Side-chain swaps in a nanobody against a phage head-tail adapter protein

A histidine stands out among the leucines and glutamates on a helical stretch of the target, a phage head-tail adapter protein.

Target sequence: MMSREVLTERLLEAEIALHKLLTGRSTVSLSHGDSAGNNRSYQYSQASIEQLRTYIIELKSQLGLSTGRRRPVGVRL

Starting nanobody (VHH) sequence: QVQLAESGGGLVQAGGSLRLSCAASGRTDSLDMMGWFRQAPGKERDFVAGISWPFDKDYYADSVKGRFTITRDNYKNTLYLQMDSLKPEDTAVYYCKGYWLGDATGRLQSVWGQGTLVTVSS

Here is the predicted structure of the unmutated complex.
């Protein structure tokens, strides 16, 4: 599995890529590492921007980070 | 080409404070984000704090939240890390990292600084 340092770095890179697509760049490329140590290059575009958003959510989930400003309703501890 | 230079490391007692600086030079207008990482002896390099000006957000590792503050001076192209309430566990070489998107390739590029040593004695 990727370390927390690598996961955090992937999240930061993915957010930059999302910003560039949102501000008019046609494509961005990211490297995705897998648990077997393989790196794969993946290209995102306006047509696949939702896949990039999904990737960001997954990275945040793996890091234990909240993906929104609101806490789940009815849960207190 | 972007070059990063860290400074401000040193020896400090537990409970003390240090302020790290990372000066960016060269083609700094292409930078999209900067952050701090650290590597303790025998450990992997860990994220400490980052700042993303596209989203106007800063991020902190859980172990430093409430004690460290990342800031950027846009006019000086300098990233700062204010470290308060330092603990022996914060002992590490601290690295600055800058990120930008390659114009022709569409690939994210990055560069590391040389690192600055912070030693926190008990």
């Amino acid at each position: 599995m990727m370390s927390r340092e690598v996961l955090t770095e992937r999240l930061l890179e993915a957010e930059i890529a999302l910003h560039k697509l949102l501000t008019g760049r046609s494509t961005v490329s990211l490297s995705h590492g897998d648990s077997a140590g393989n790196n794969r290059s993946y290209q995102y575009s306006q047509a696949s921007i939702e896949q990039l958003r999904t990737y960001i959510i997954e990275l945040k989930s793996q890091l234990g980070l909240s993906t929104g400003r609101r806490r789940p309703v009815g849960v207190r501890l | 080409q972007v070059q990063l230079a860290e400074s401000g490391g040193g020896l400090v007692q537990a409970g003390g404070s240090l302020r790290l600086s990372c000066a960016a030079s060269g083609r700094t207008d292409s930078l999209d984000m900067m952050g701090w990482f650290r590597q303790a002896p025998g450990k992997e390099r860990d994220f400490v704090a980052g700042i993303s000006w596209p989203f106007d957000k800063d991020y902190y590792a859980d172990s430093v939240k409430g004690r460290f503050t990342i800031t950027r001076d846009n006019y000086k192209n300098t990233l700062y890390l204010q470290m308060d309430s330092l603990k022996p566990e914060d002992t590490a070489v601290y690295y600055c990292k800058g990120y930008w998107l390659g114009d022709a390739t569409g690939r994210l590029q990055s560069v590391w600084g040389q690192g600055t040593l912070v030693t926190v004695s008990s």

Residues are numbered sequentially along each chain, not by an antibody scheme. All structures and outcomes are computed, and none is measured. Each mutant is compared with the parent sequence, the best design so far, and its swaps are kept only if it improves on that parent. Swaps are always in the binder, whose three binding loops are CDR1, CDR2 and CDR3.

(1) Swapping Asp32 to Gln in CDR1 and Arg107 to Leu in CDR3 gives a mutant predicted to underperform the parent sequence. Each swap removes a charge. Neither the starting design nor the mutant can be placed reliably on the target, so contacts cannot explain the difference.

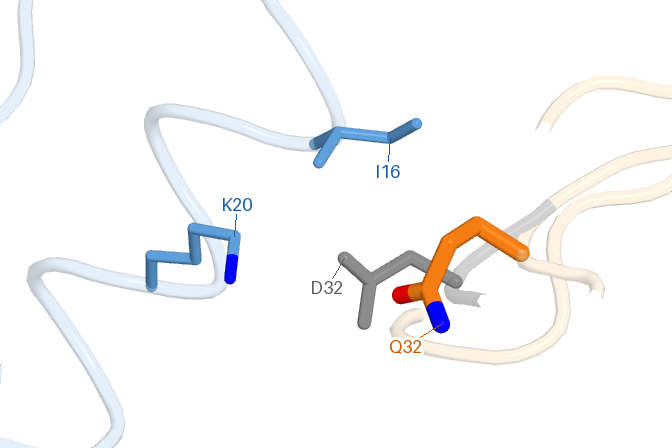
Asp32 to Gln near target Ile16 and Lys20, with the old side chain in gray, the new one in orange and target residues in blue. These views use one predicted model apiece and draw its polar contacts as dashes; the text goes by what most predictions agree on, which may be fewer bonds.

(2) Once Tyr99 to Phe and Thr105 to Val are made in CDR3, the modelled interaction is undermined. Both swaps remove a hydroxyl and its capacity to hydrogen-bond. The binding mode remains uncertain, and the two effects cannot be separated.

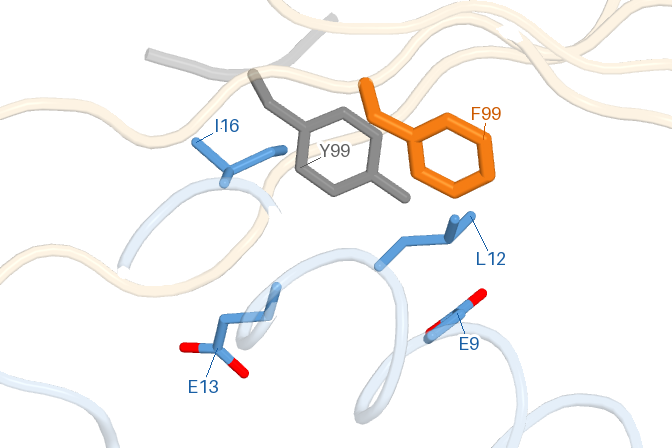
Tyr99 to Phe, with target Glu9, Leu12, Glu13 and Ile16.

(3) Pro54 to Ala in CDR2 leaves predicted binding about on par with the parent sequence. Alanine lifts the backbone constraint of the proline ring, but no dependable complex emerges, and the swap is not kept.

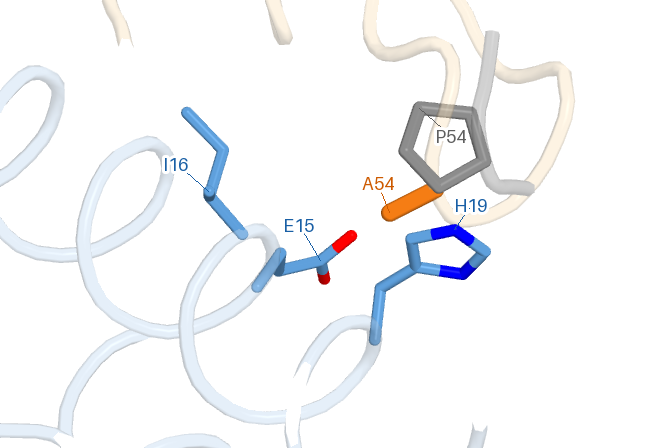
Pro54 to Ala, with target Glu15, Ile16 and His19.

(4) The pair Lys97 to Leu and Gly106 to Leu, both in CDR3, reduces computed affinity. One swap removes a positive charge, and the other adds bulk at a flexible position. With the placement still unresolved, neither can be singled out.

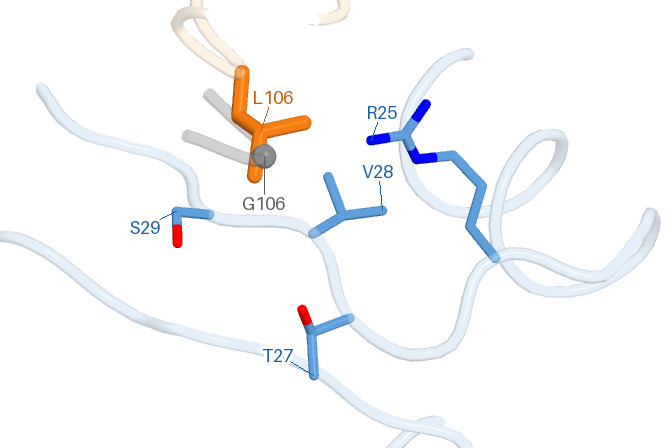
Gly106 to Leu, with target Arg25, Thr27, Val28 and Ser29.

(5) The verdict on Asp32 to Gly in CDR1 with Phe55 to Ile in CDR2 is reduced predicted binding. The mutant gives up a carboxylate and an aromatic ring, but again offers no trustworthy contacts to interpret.

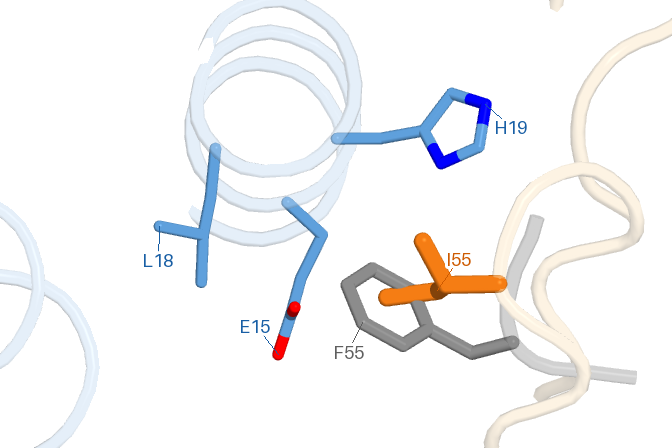
Phe55 to Ile, with target Glu15, Leu18 and His19.

(6) With Pro54 to Gly in CDR2 and Leu101 to Ile in CDR3, the mutant is predicted to outperform the parent sequence, and it becomes the new parent. The binder now adopts a well-defined position. Gly54 grazes target His19, while Ile101 lies against target Ile16, Lys20, Arg25 and Val28, where helix, loop and strand come together. Glycine may let CDR2 relax, and the branched isoleucine may suit that junction, but the gain belongs to the pair.

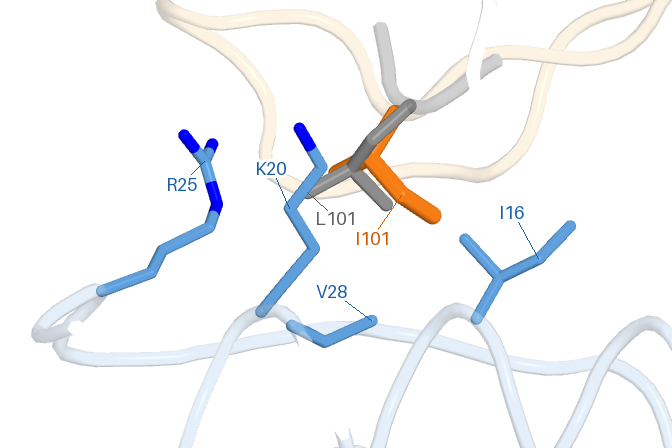
Leu101 to Ile, with target Ile16, Lys20, Arg25 and Val28.

(7) Once Lys97 to Arg is made in CDR3, the computed interaction weakens. Both side chains form a salt bridge with target Glu9, so the contacts do not explain the loss. The broader guanidinium group may fit less comfortably than the lysine amine.

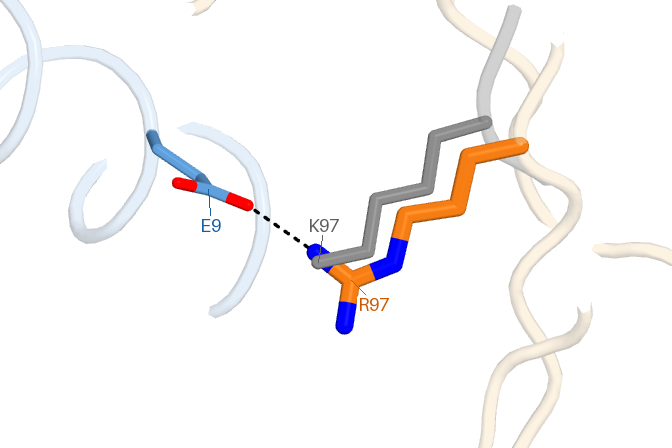
Lys97 to Arg, with target Glu9.

(8) In terms of predicted binding, Phe55 to Trp in CDR2 makes the binder roughly equal to the parent sequence. Phe55 rests on target Glu15, Leu18, His19 and Leu22, whereas Trp55 meets Ile16 and His19, and the binder shifts. Its Tyr59 gains contact with target Glu15, and its Tyr99 with Leu12. In exchange, framework residues Phe37 and Phe47 leave target Glu9 and Glu5, and Asp62 loses its salt bridge to target Arg4. Gains and losses appear to cancel, and Phe55 stays.

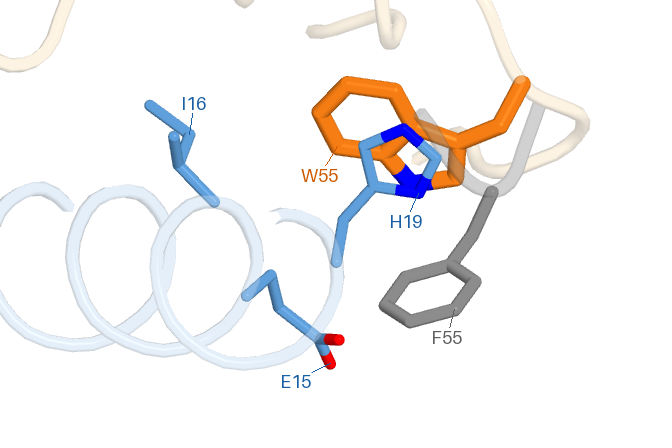
Phe55 to Trp, with the old binder laid onto the new pose and target Glu15, Ile16 and His19 drawn.

(9) Ser52 to Glu in CDR2 greatly enhances predicted affinity and is carried forward. Serine only brushes target Leu12, while the longer glutamate lies against both Leu12 and Ile16. Binder Met33 also gains contact with target Glu13. The new carboxylate sits near the like-charged target Glu15, so the benefit probably comes from the reach of the side chain, whose methylene groups cover hydrophobic surface despite that repulsion.

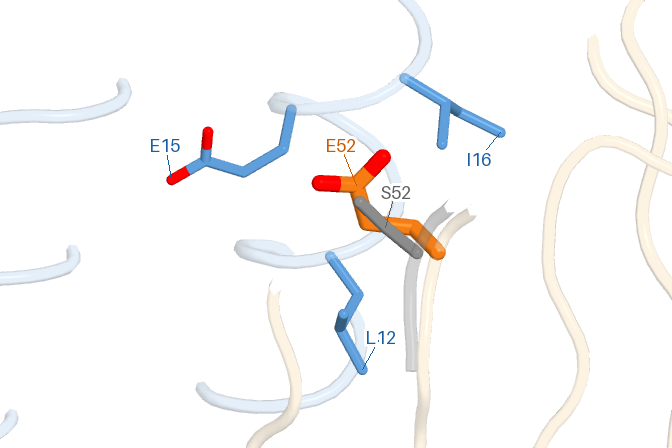
Ser52 to Glu, with target Leu12, Glu15 and Ile16.

(10) The verdict on Asp32 to Phe in CDR1 with Glu52 to Pro in CDR2 is sharply reduced predicted binding. The mutant no longer has a reliable placement. In the parent, Asp32 touches target Ile16 and forms a salt bridge with Lys20, which phenylalanine cannot do. Proline lacks the reach of Glu52 toward target Leu12 and Ile16, and it constrains the backbone. Either swap could be responsible.

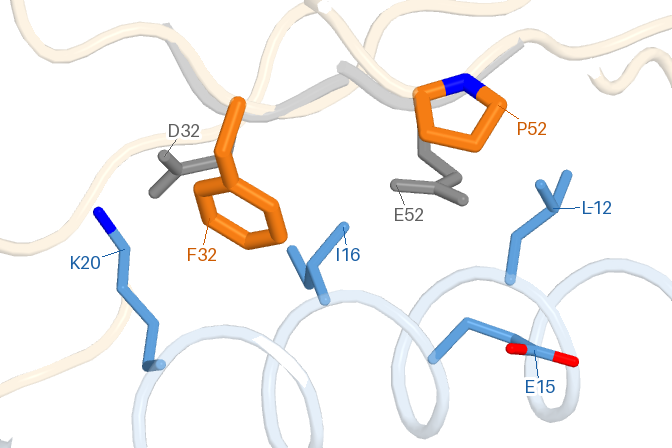
Asp32 to Phe and Glu52 to Pro, with the mutant laid onto the earlier design's pose and target Leu12, Glu15, Ile16 and Lys20 drawn.

(11) Phe55 to Trp, now alongside Glu52, is predicted to underperform the parent sequence by a wide margin. Trp55 touches and hydrogen-bonds to target His19 but gives up Glu15, Leu18 and Leu22. Binder Tyr99 gains target Ile16, yet Glu52 leaves Leu12 and Ile16, and Met33 leaves Glu13. The same swap is about neutral in mutant 8, which suggests that the larger ring is costly here because it disrupts the packing that comes with Glu52.

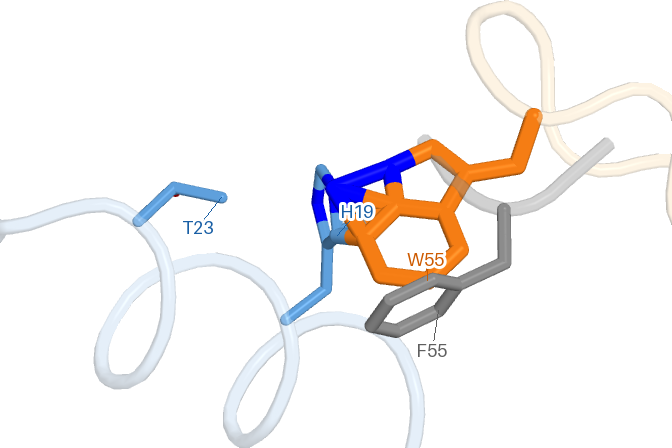
Phe55 to Trp, with the old binder laid onto the new pose and target His19 and Thr23 drawn.

(12) Once Glu52 to Asp and Phe55 to Tyr are made in CDR2, the modelled interaction is severely undermined. Neither new residue keeps a stable contact with the target. Binder Gly54 also loses a backbone hydrogen bond to target His19, Lys57 leaves Glu15, and Met33 leaves Glu13. A shorter acid and a more polar ring together seem to loosen CDR2 from the helix.

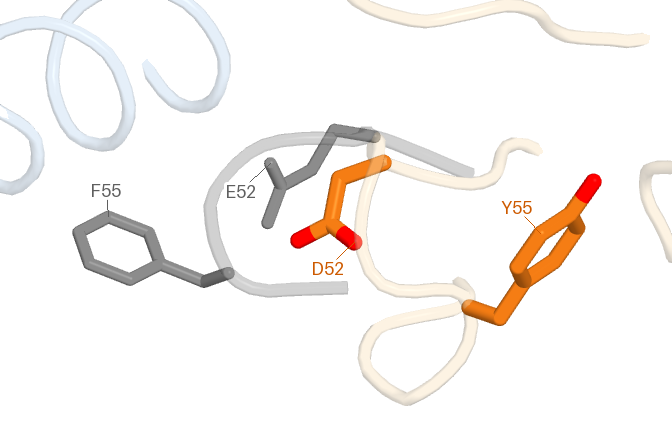
Glu52 to Asp and Phe55 to Tyr, with the old binder laid onto the new pose and no target residue close enough to be drawn.

(13) Phe55 to Tyr alone makes the binder far inferior to the parent sequence in predicted binding. Of the target residues under Phe55, Tyr55 retains only His19, and binder Glu52 and Met33 lose the same contacts as in mutant 11. Binder Tyr99 gains target Ile16, and Asp46 meets the like-charged target Glu5. The added hydroxyl probably suits the patch around Leu18 and Leu22 poorly, and it is enough for a large loss without Asp52.

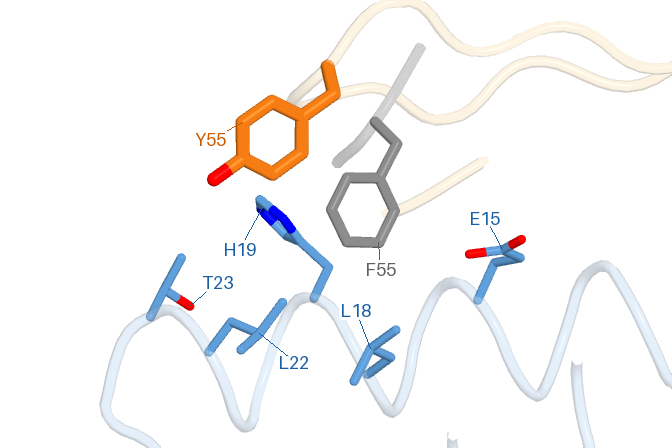
Phe55 to Tyr, with target Glu15, Leu18, His19, Leu22 and Thr23.

(14) Combining Lys97 to Leu with Tyr99 to Val in CDR3 strongly reduces computed affinity. In the parent, Lys97 forms a salt bridge with target Glu9, while Tyr99 hydrogen-bonds to Glu9 and lies against it and Glu13. Neither aliphatic replacement can supply those polar bonds, and the binding mode becomes uncertain. This acidic patch likely needs polar partners, though the share of each swap is unknown.

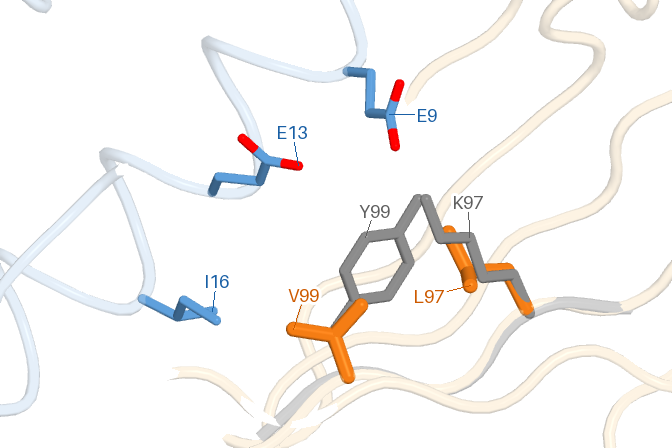
Lys97 to Leu and Tyr99 to Val, with the mutant laid onto the earlier design's pose and target Glu9, Glu13 and Ile16 drawn.

(15) The verdict on Glu52 to Tyr in CDR2 is much weaker predicted binding. Tyr52 removes the charge repulsion and touches target Glu15 and Ile16, but it gives up Leu12. Binder Gly54 loses its hydrogen bond to target His19, Phe55 leaves Glu15, and Met33 leaves Glu13. New contacts from binder Tyr99 and Leu108 to target Ile16 do not compensate. The rigid ring seems to displace its neighbors where a slender chain fits.

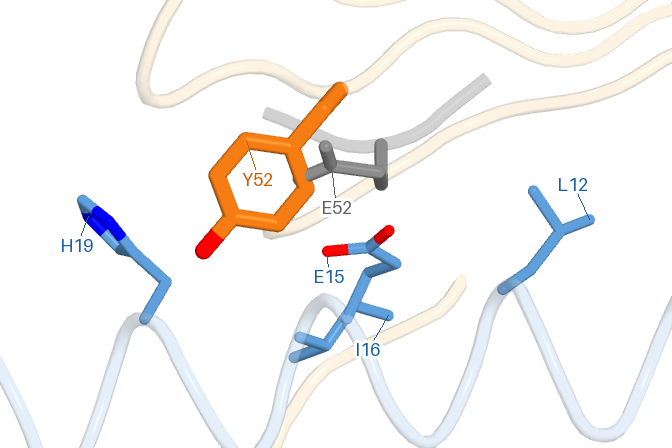
Glu52 to Tyr, with target Leu12, Glu15, Ile16 and His19.

(16) Met33 to Gly in CDR1 is predicted to outperform the parent sequence by a large margin, and it is carried forward. Methionine covers target Leu12, Glu13 and Ile16, whereas glycine only skims Ile16. Binder Tyr99 now reaches both Leu12 and Ile16. Binder Glu52 loses contact with Leu12 but is also no longer close to the charge of Glu15, and Lys57 stops packing against Glu15. Removing the methionine plausibly makes room for the tyrosine and lets the loops settle more favorably.

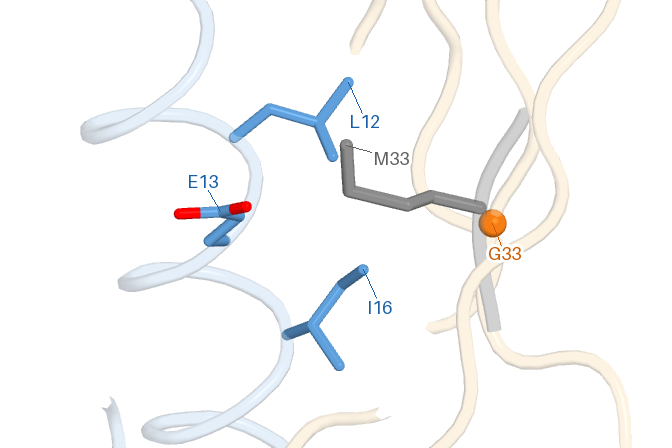
Met33 to Gly, with target Leu12, Glu13 and Ile16.

(17) Once Asp103 to Trp is made in CDR3, the modelled interaction is about as strong as in the parent sequence. Both residues make a backbone hydrogen bond to target Arg25, which probably explains why such different side chains are interchangeable. Asp103 stays.

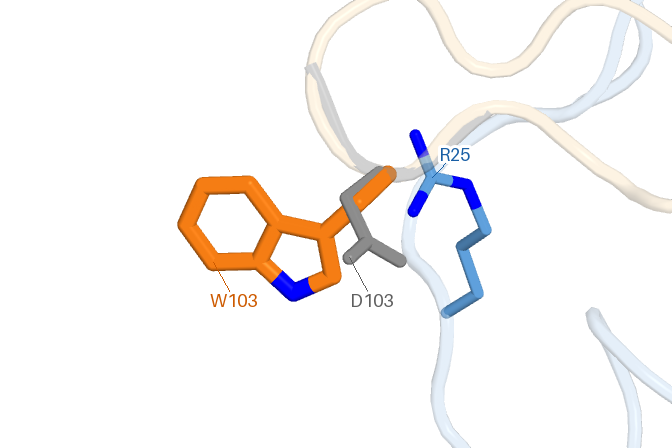
Asp103 to Trp, with target Arg25.

(18) Gly54 to Pro in CDR2 and Ile101 to Leu in CDR3, both returns to the starting residues, make the binder inferior to the parent sequence in predicted binding. Pro54 only grazes target His19, losing the backbone hydrogen bond, and neighboring Phe55 leaves Glu15, Leu18 and Leu22. Leu101 keeps target Lys20 and gains Val28 but loses Ile16 and Arg25. Binder Glu52 regains target Leu12. The result supports the pair from mutant 6, again without separating its members.

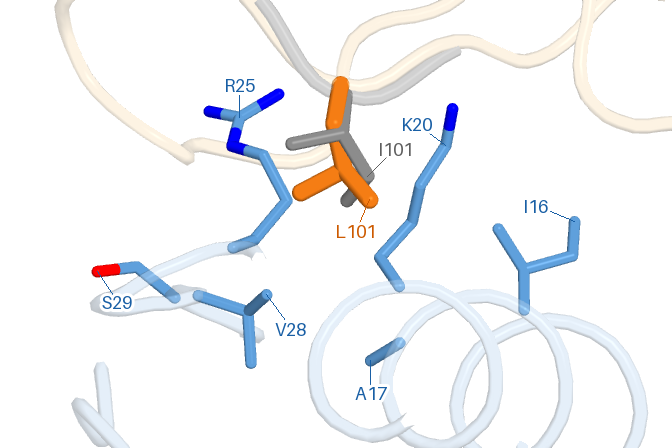
Ile101 to Leu, with target Ile16, Ala17, Lys20, Arg25, Val28 and Ser29.

The best design overall is mutant 16, which carries Met33 to Gly, Ser52 to Glu, Pro54 to Gly and Leu101 to Ile. It has a confidently modelled interface and is predicted to bind far better than the starting design.

Final sequence: QVQLAESGGGLVQAGGSLRLSCAASGRTDSLDGMGWFRQAPGKERDFVAGIEWGFDKDYYADSVKGRFTITRDNYKNTLYLQMDSLKPEDTAVYYCKGYWIGDATGRLQSVWGQGTLVTVSS

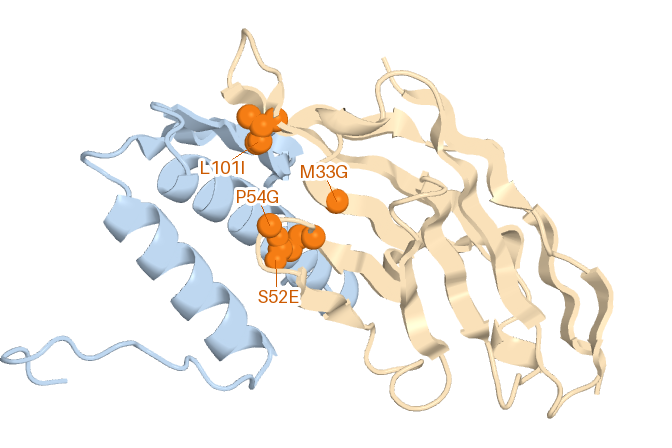
The whole final complex, with the target in pale blue, the binder in pale orange and the side chains that differ from the start as orange spheres.

On the target's helical face, the predictions favor close hydrophobic packing. Binder position 55 does best with phenylalanine against target Glu15, Leu18, His19 and Leu22. Position 52 favors a long, slender glutamate against target Ile16, and position 33 favors glycine, apparently leaving Tyr99 room to cover target Leu12 and Ile16. Binder Gly54, which hydrogen-bonds to target His19, and Ile101, against target Ile16, Lys20 and Arg25, are favored as a pair.

Polar partners surround this core. Binder Lys97 and Tyr99 engage target Glu9, and Asp32 pairs with target Lys20. Other modelled contacts are not tested individually: binder Lys57 and Asp62 form salt bridges with target Glu15 and Arg4, and Phe37, Phe47 and Tyr59 cover the helix between Glu5 and Leu12. CDR3 also uses its backbone, bonding to target Arg25 through Gly102 and Asp103 and to Ser29 through Gly106 and Leu108. Position 103 tolerates a very different side chain.

The predictions argue against tyrosine at 52 or 55, tryptophan at 55 once Glu52 is present, and arginine at 97. They also disfavor every mutant that removes Asp32 or replaces the Glu9 partners with nonpolar residues, although each of these carries two swaps. Overall, they favor side chains that leave room for their neighbors to reach the target over larger ones that disturb that fit.